User: A proline set within a helix marks the site on this target, a bacterial guanylate cyclase domain-containing protein.

The target sequence: MHIQPKDPHLQETLLNYSQESDPRKRKALEDDIWQKYGSENTAFVLDMSGFSLLTRKYGIVHYLSMIRRMQLTVEPIIVSHGGRIIKFEADNCFAVFPEPASAARTAITIQHAIAAANILTSEDMDIHVTIGIDYGKILILNEDDMYGDAVNRACKMGEDIGKADDILITKEAMDMIPEEARIEGKPIEVSIGGMNTPAYQIIYRTDAEEEQQ

The starting minibinder, of 94 residues: MSEEKKERIREIAGRILDEILKEIPHLKEAIVLIEIRHEREYGVLIGYIQVNAFNVSEEEKEKIRKVLEKEIPAVAEVFGISPSLVKLVVFSLQ

Predicted complex (target, then binder):
Amino acid sequence: MHIQPKDPHLQETLLNYSQESDPRKRKALEDDIWQKYGSENTAFVLDMSGFSLLTRKYGIVHYLSMIRRMQLTVEPIIVSHGGRIIKFEADNCFAVFPEPASAARTAITIQHAIAAANILTSEDMDIHVTIGIDYGKILILNEDDMYGDAVNRACKMGEDIGKADDILITKEAMDMIPEEARIEGKPIEVSIGGMNTPAYQIIYRTDAEEEQQ
Amino acid sequence: MSEEKKERIREIAGRILDEILKEIPHLKEAIVLIEIRHEREYGVLIGYIQVNAFNVSEEEKEKIRKVLEKEIPAVAEVFGISPSLVKLVVFSLQ
């Protein structure tokens, strides 16, 4: 069965790359892809916790309802802060932001919004998300997917390393956030691809009454 | 947050959602959020009443805002803040 590609030029170029034996011609094809689809950007990856446990305990429809509620909660926040959603995939959200400061503020706002949303539903509907943030070169392909080292690190932090409610950001992305943004982080080290990567756990609170005390 | 305050928030949010669905009968999806945040720049607590609504006109957004305005005193009372420190947010996506 032959699937019609969304971007035939991209797919043709990728095939030509794989079949090209001349390193110089291969490099030129790579450069063309980066010129057309690449940018320096902030990768933002949000992962919802508890798929296996909640699906087993309450059923798949229960978990799917949580996914929908999460999507409707986070999408307007991401867009209003200048983010571009690349895709929702299962219980994940992939987005890009022009600057890491906007991604970090968005992440904090989302954690507040999720905590507020949890008040309005029963405890078995509680949504918890983990967010990973990095900055670097990103390819956006077919308008619905993103690739790059920054994406990989954001995914690792959001999907594997971070705990529920964590916001993890690489040192590279954090260093681009100006002091006046007042984003606080606790230094951490994370292992990504067998390499120690300096990062921060962003500090935030979702209950202002606890903050006053 | 105390369970008493959470229950009052649920009651307020429920009233908001019921009224919005009456005022905009074609509306299929809406999320109501009621929050309190410490605004570090100003050293004060700010309450928020937010609605995320989809496929609504500018006129319908104004209807939603008026529904939220009615609940400012109740939200202010729950959080123990001045009504002037309660802000309304209406997000709409197409």

How do they meet?

Reply: The binder's strands lie across the target's Leu72, Pro76 and the helix carrying His112, while its first helix meets Ile119 and Leu120. All structures and binding effects here are a prediction model's presumably reasonable guesses, not measurements. Each candidate is built from and compared with the best design so far, the reference.

User: What does arginine 37 to tyrosine do, in the binder's first strand?

Reply: Predicted binding is reduced. Arg37 rests against the target's His112, whereas the candidate has no reliable placement, so the ring's contacts are unknown.

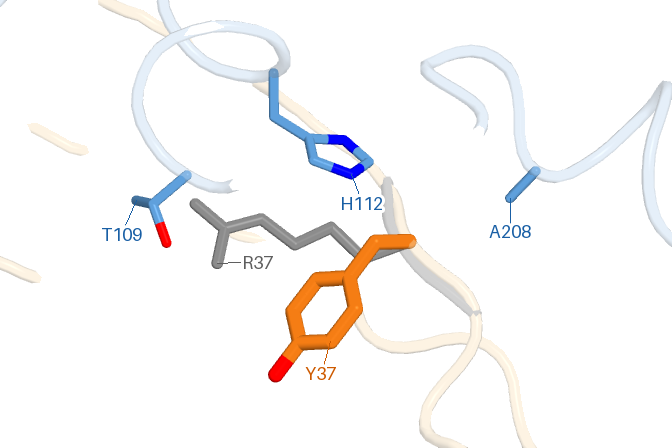
Arginine 37 to tyrosine is overlaid near target Thr109 and His112, with the old side chain gray, the new orange and the target blue. These views use one predicted model apiece and draw its polar contacts as dashes; only those that persist from model to model count as bonds in the text.

User: And arginine 10 to isoleucine, in the first helix?

Reply: That is predicted to be very damaging. Arg10 touches the target's Leu120 and hydrogen-bonds to the Ile119 backbone. Isoleucine's side chain cannot donate that bond, which may explain why no convincing complex emerges.

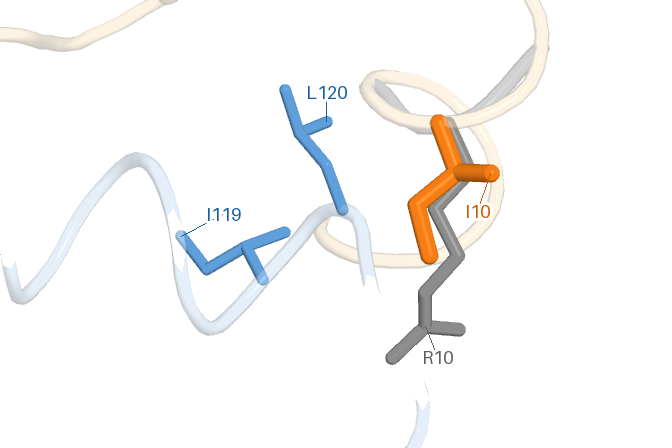
Arginine 10 to isoleucine is overlaid beside target Ile119 and Leu120.

User: What about isoleucine 36 to tryptophan with arginine 40 to tryptophan?

Reply: The pair reduces predicted binding. Ile36, in the first strand, grazes the target's Ala208, and Arg40, in the following loop, forms a salt bridge with Glu184. Placement becomes uncertain, perhaps through added bulk or lost charge.

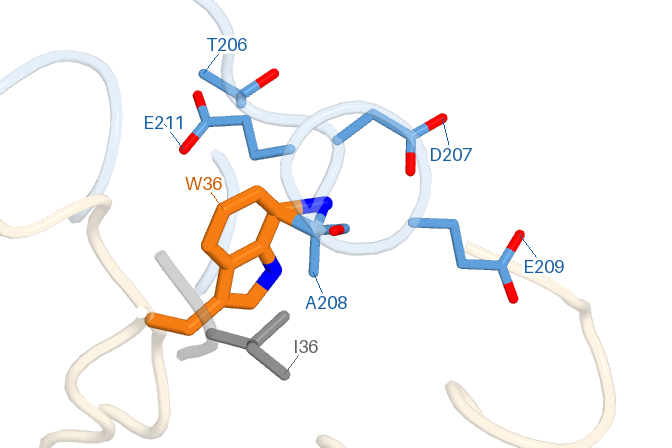
Isoleucine 36 to tryptophan appears near target Ala208 and Glu209.

User: How does histidine 38 to tyrosine fare, in the first strand?

Reply: It is predicted to be advantageous, and the candidate becomes the reference. His38 only brushes the target's Ala208 and Glu211, while the longer tyrosine settles against Glu211 and Gln212, plausibly improving the fit. Binder Arg40 also gains a hydrogen bond to the Glu211 backbone.

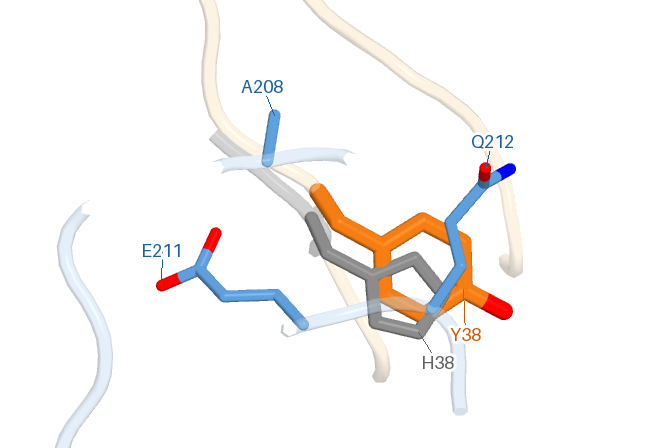
Histidine 38 to tyrosine is shown with target Ala208, Glu211 and Gln212.

User: With Tyr38 present, what does arginine 37 to tyrosine do?

Reply: Predicted binding is greatly reduced. The reference's arginine still leans on target His112, and the candidate cannot be positioned well enough to reveal a cause.

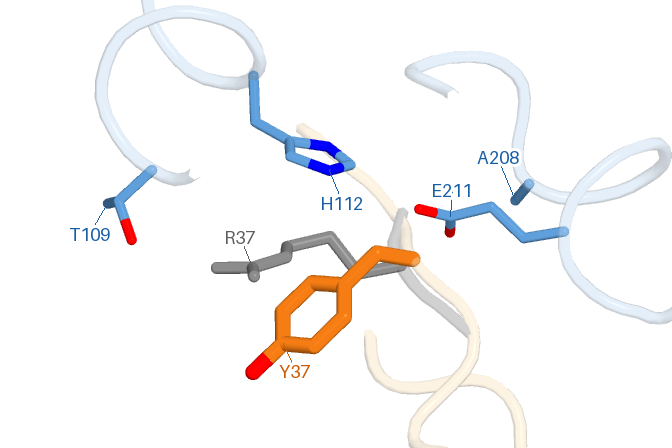
Arginine 37 to tyrosine is overlaid near target His112 and Glu211.

User: And phenylalanine 91 to tyrosine, in the third strand?

Reply: The edit is predicted to be tolerated, with binding about unchanged, so Phe91 stays. Either ring lies against the target's Pro76 and Ser80, and the hydroxyl seems to add little.

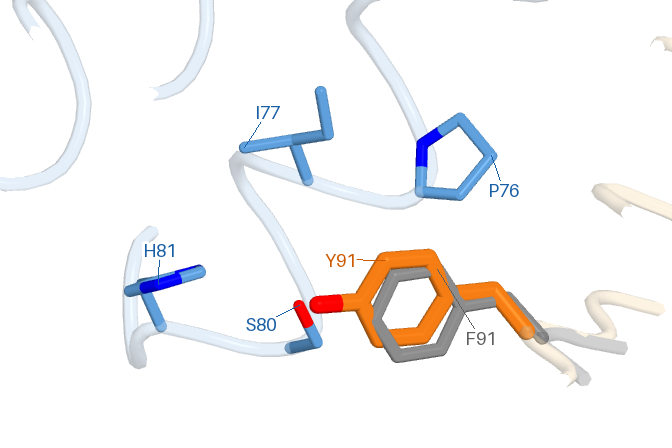
Phenylalanine 91 to tyrosine appears beside target Pro76 and Ser80.

User: What of arginine 40 to aspartate plus leucine 93 to isoleucine?

Reply: Together they are predicted to be severely damaging. Arg40 bonds to the target's Glu211 backbone, and Leu93, in the third strand, meets Glu75, Pro76 and Val79. The candidate lacks a dependable pose, and either the charge reversal or the altered branching could be responsible.

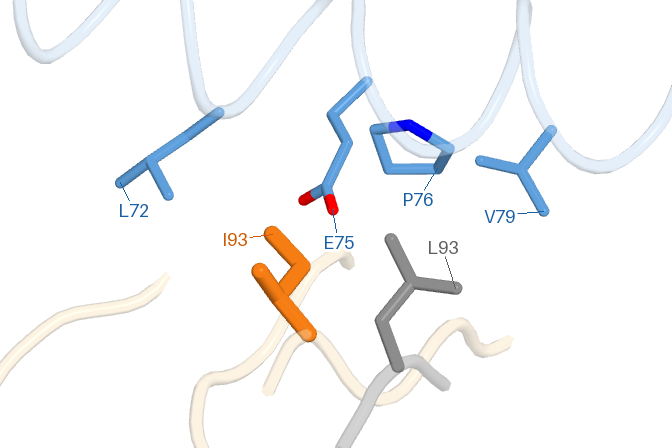
Leucine 93 to isoleucine is drawn with target Glu75, Pro76 and Val79.

User: And leucine 93 to alanine?

Reply: Predicted binding is improved, and Ala93 is carried forward. It keeps the target's Glu75 and Pro76 but gives up Val79. Binder Phe91 gains target Ile77, while Arg40 loses its bond to Glu211. A smaller side chain may let the strand settle closer.

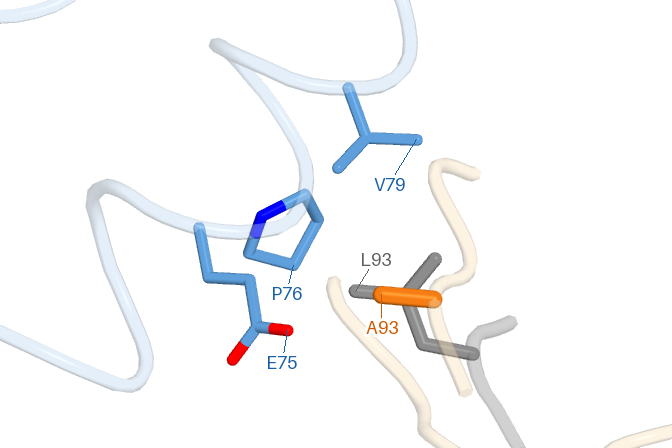
Leucine 93 to alanine is shown beside target Glu75, Pro76 and Val79.

User: How does arginine 37 to tyrosine fare on this reference?

Reply: It is predicted to be highly damaging. Arginine's contact with target His112 gives way to a tyrosine hydrogen bond with Lys186. The binder shifts, pulling its Arg10 and Ala13 off Leu120 and its Leu45 off Gln212, losses that probably outweigh the new bond.

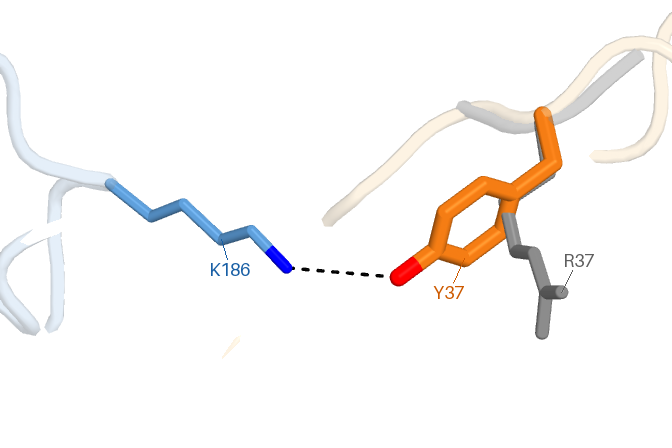
Arginine 37 to tyrosine is overlaid near target Lys186.

User: What about tyrosine 38 to phenylalanine?

Reply: Predicted binding is sharply reduced. The ring leaves the target's Glu211 and Gln212 for Thr206, Asp207 and Ala208, and the residue's backbone bonds to His112. The displaced binder gains some contacts, but its Glu29 loses Leu72 and the Arg68 salt bridge, and its Arg10 loses Leu120. The hydroxyl may favor the earlier pose, although no bond from it is evident.

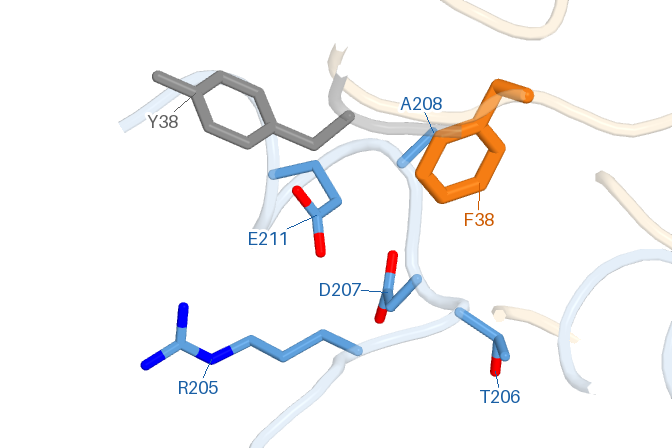
Tyrosine 38 to phenylalanine is overlaid near target Thr206, Ala208 and Glu211.

User: And asparagine 52 to leucine, in the second strand?

Reply: This is predicted to be very damaging. Asn52 touches the target's Pro76 and hydrogen-bonds to the backbone of Leu72 and Thr73. Leucine is similar in size but lacks the amide, a likely reason the candidate finds no clear placement.

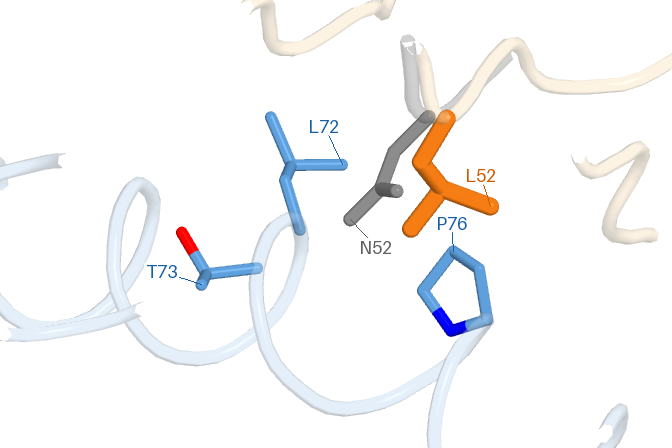
Asparagine 52 to leucine is overlaid beside target Leu72, Thr73 and Pro76.

User: What does phenylalanine 54 to tyrosine do, along that strand?

Reply: It improves predicted binding and joins the reference. The ring still covers the target's Leu72, Glu75 and Pro76, and a new hydrogen bond to Glu75 probably helps. The binder's Ser92 backbone also bonds to Ser80 and its Ala93 reaches Val79, though its Ala13 leaves Leu120.

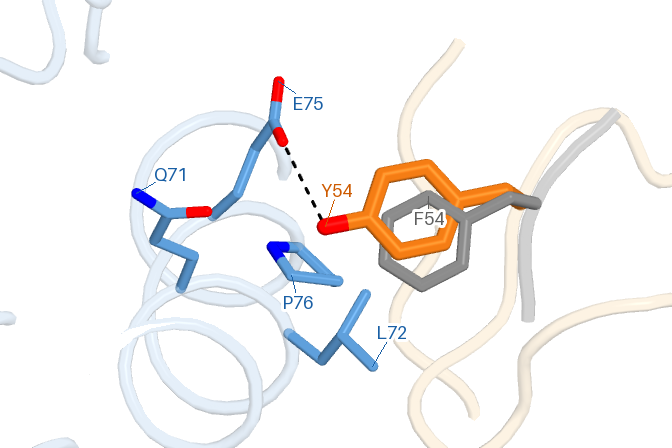
Phenylalanine 54 to tyrosine appears with target Leu72, Glu75 and Pro76.

User: How about methionine 1 to glutamate with arginine 40 to glutamate?

Reply: Predicted binding is much reduced. Met1 lies on the target's Ile119, and Arg40 now only skims Thr206. No trustworthy pose results. Added negative charge could suit neither the hydrophobic Ile119 nor the acidic stretch after Thr206, but the effects cannot be separated.

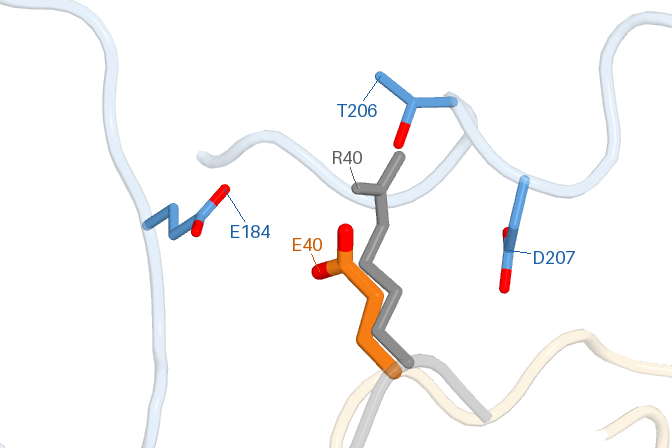
Arginine 40 to glutamate is overlaid near target Glu184, Thr206 and Asp207.

User: And glutamate 35 to aspartate with arginine 37 to tyrosine, both in the first strand?

Reply: The combination is predicted to be advantageous, and both edits are kept. Previously both residues touch the target's His112; now Asp35 meets Ala116, while Tyr37 spans His112 and Glu209. The shorter acid may make room for the ring. However, Asp35 is never tried alone, and Tyr54 is absent from the earlier Tyr37 candidates, so the credit is uncertain.

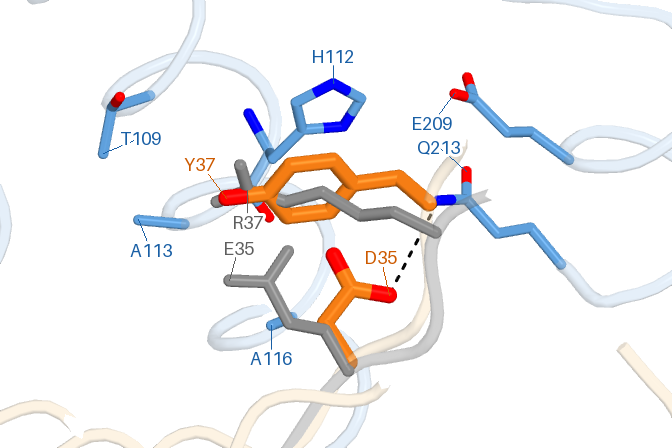
Glutamate 35 to aspartate and arginine 37 to tyrosine appear with target His112, Ala116 and Glu209.

User: What of tyrosine 54 to alanine with alanine 93 to asparagine?

Reply: They are predicted to be strongly damaging. Ala54 keeps none of the ring's steady contacts with target Leu72, Glu75 and Pro76, and Asn93 loses Val79. Binder Tyr37 also leaves His112, and Phe91 leaves Thr109. The missing ring is a plausible cause, but Asn93 may contribute.

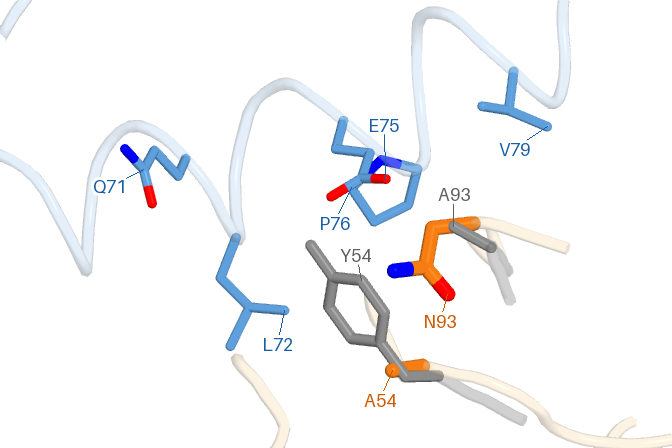
Tyrosine 54 to alanine and alanine 93 to asparagine appear with target Leu72, Glu75, Pro76 and Val79.

User: And tyrosine 38 to lysine?

Reply: Predicted binding is reduced. Tyr38 now rests on the target's Thr206 and Glu209, its backbone bonding to the latter. The flexible lysine finds no lasting partner, and binder Tyr37 loses Glu209. Gains elsewhere, including a salt bridge from binder Glu41 to Arg182, apparently do not compensate.

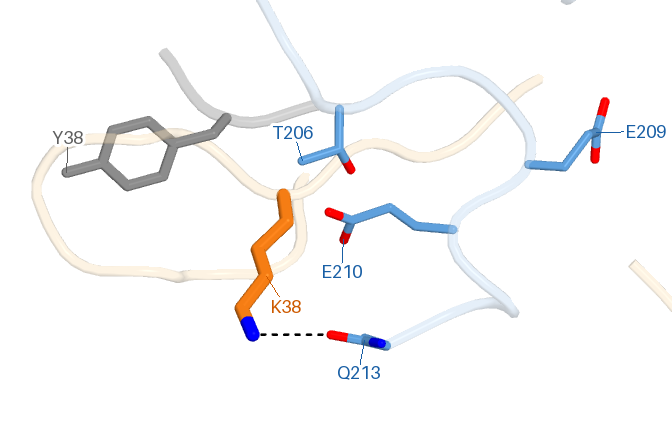
Tyrosine 38 to lysine is drawn near target Thr206 and Glu209.

User: What about isoleucine 9 to leucine, in the first helix, with tyrosine 54 to histidine?

Reply: That pair greatly reduces predicted binding. Ile9 sits against the target's Ile119, which Leu9 merely grazes. His54 keeps the hydrogen bond to Glu75 but not the packing against it, and binder Asn52 loses its bond to Leu72. A looser fit at either position could be responsible.

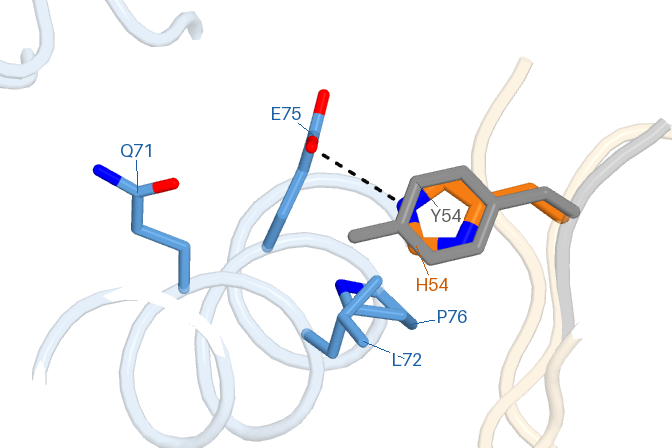
Tyrosine 54 to histidine is shown with target Leu72, Glu75 and Pro76.

User: Which design is best overall?

Reply: The one carrying Asp35, Tyr37, Tyr38, Tyr54 and Ala93. Its predicted binding is greatly improved over the start, with a confidently modelled interface.

Its sequence: MSEEKKERIREIAGRILDEILKEIPHLKEAIVLIDIYYEREYGVLIGYIQVNAYNVSEEEKEKIRKVLEKEIPAVAEVFGISPSLVKLVVFSAQ

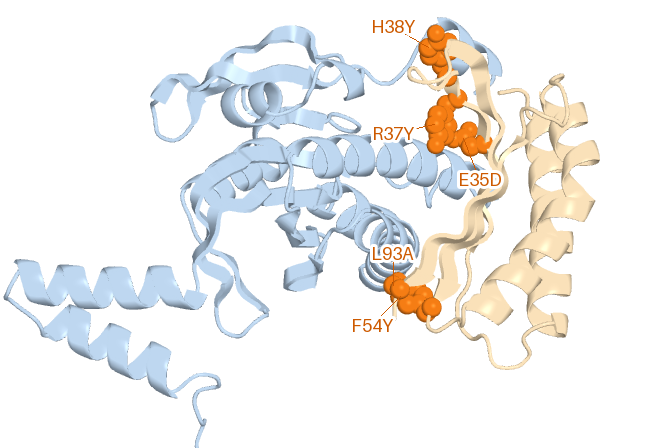
The whole complex shows the target in pale blue and the binder in pale orange, with side chains that differ from the start as orange spheres.

User: What does this target want from a binder?

Reply: Around the target's Pro76, the predictions favor a tyrosine at binder position 54 that both packs and bonds to Glu75, an aromatic ring at 91, a small residue at 93, and an amide at 52 to reach the target backbone. At the target's Ile119 and Leu120, they favor keeping Arg10, with hydrophobic Met1 and Ile9 alongside. Near His112 and Glu209, they favor Tyr38, and Tyr37 when accompanied by Asp35. The binder's Leu33 packing and its salt bridges, Glu29 to Arg68 and Arg40 to Glu184, are in the best model, though none is tested alone.

The predictions argue against hydrophobic replacements for Arg10 or Asn52, phenylalanine or lysine at 38, and Tyr37 beside Glu35. Less certainly, since the evidence comes from paired edits, they also disfavor an acid at 40 or a smaller side chain at 54.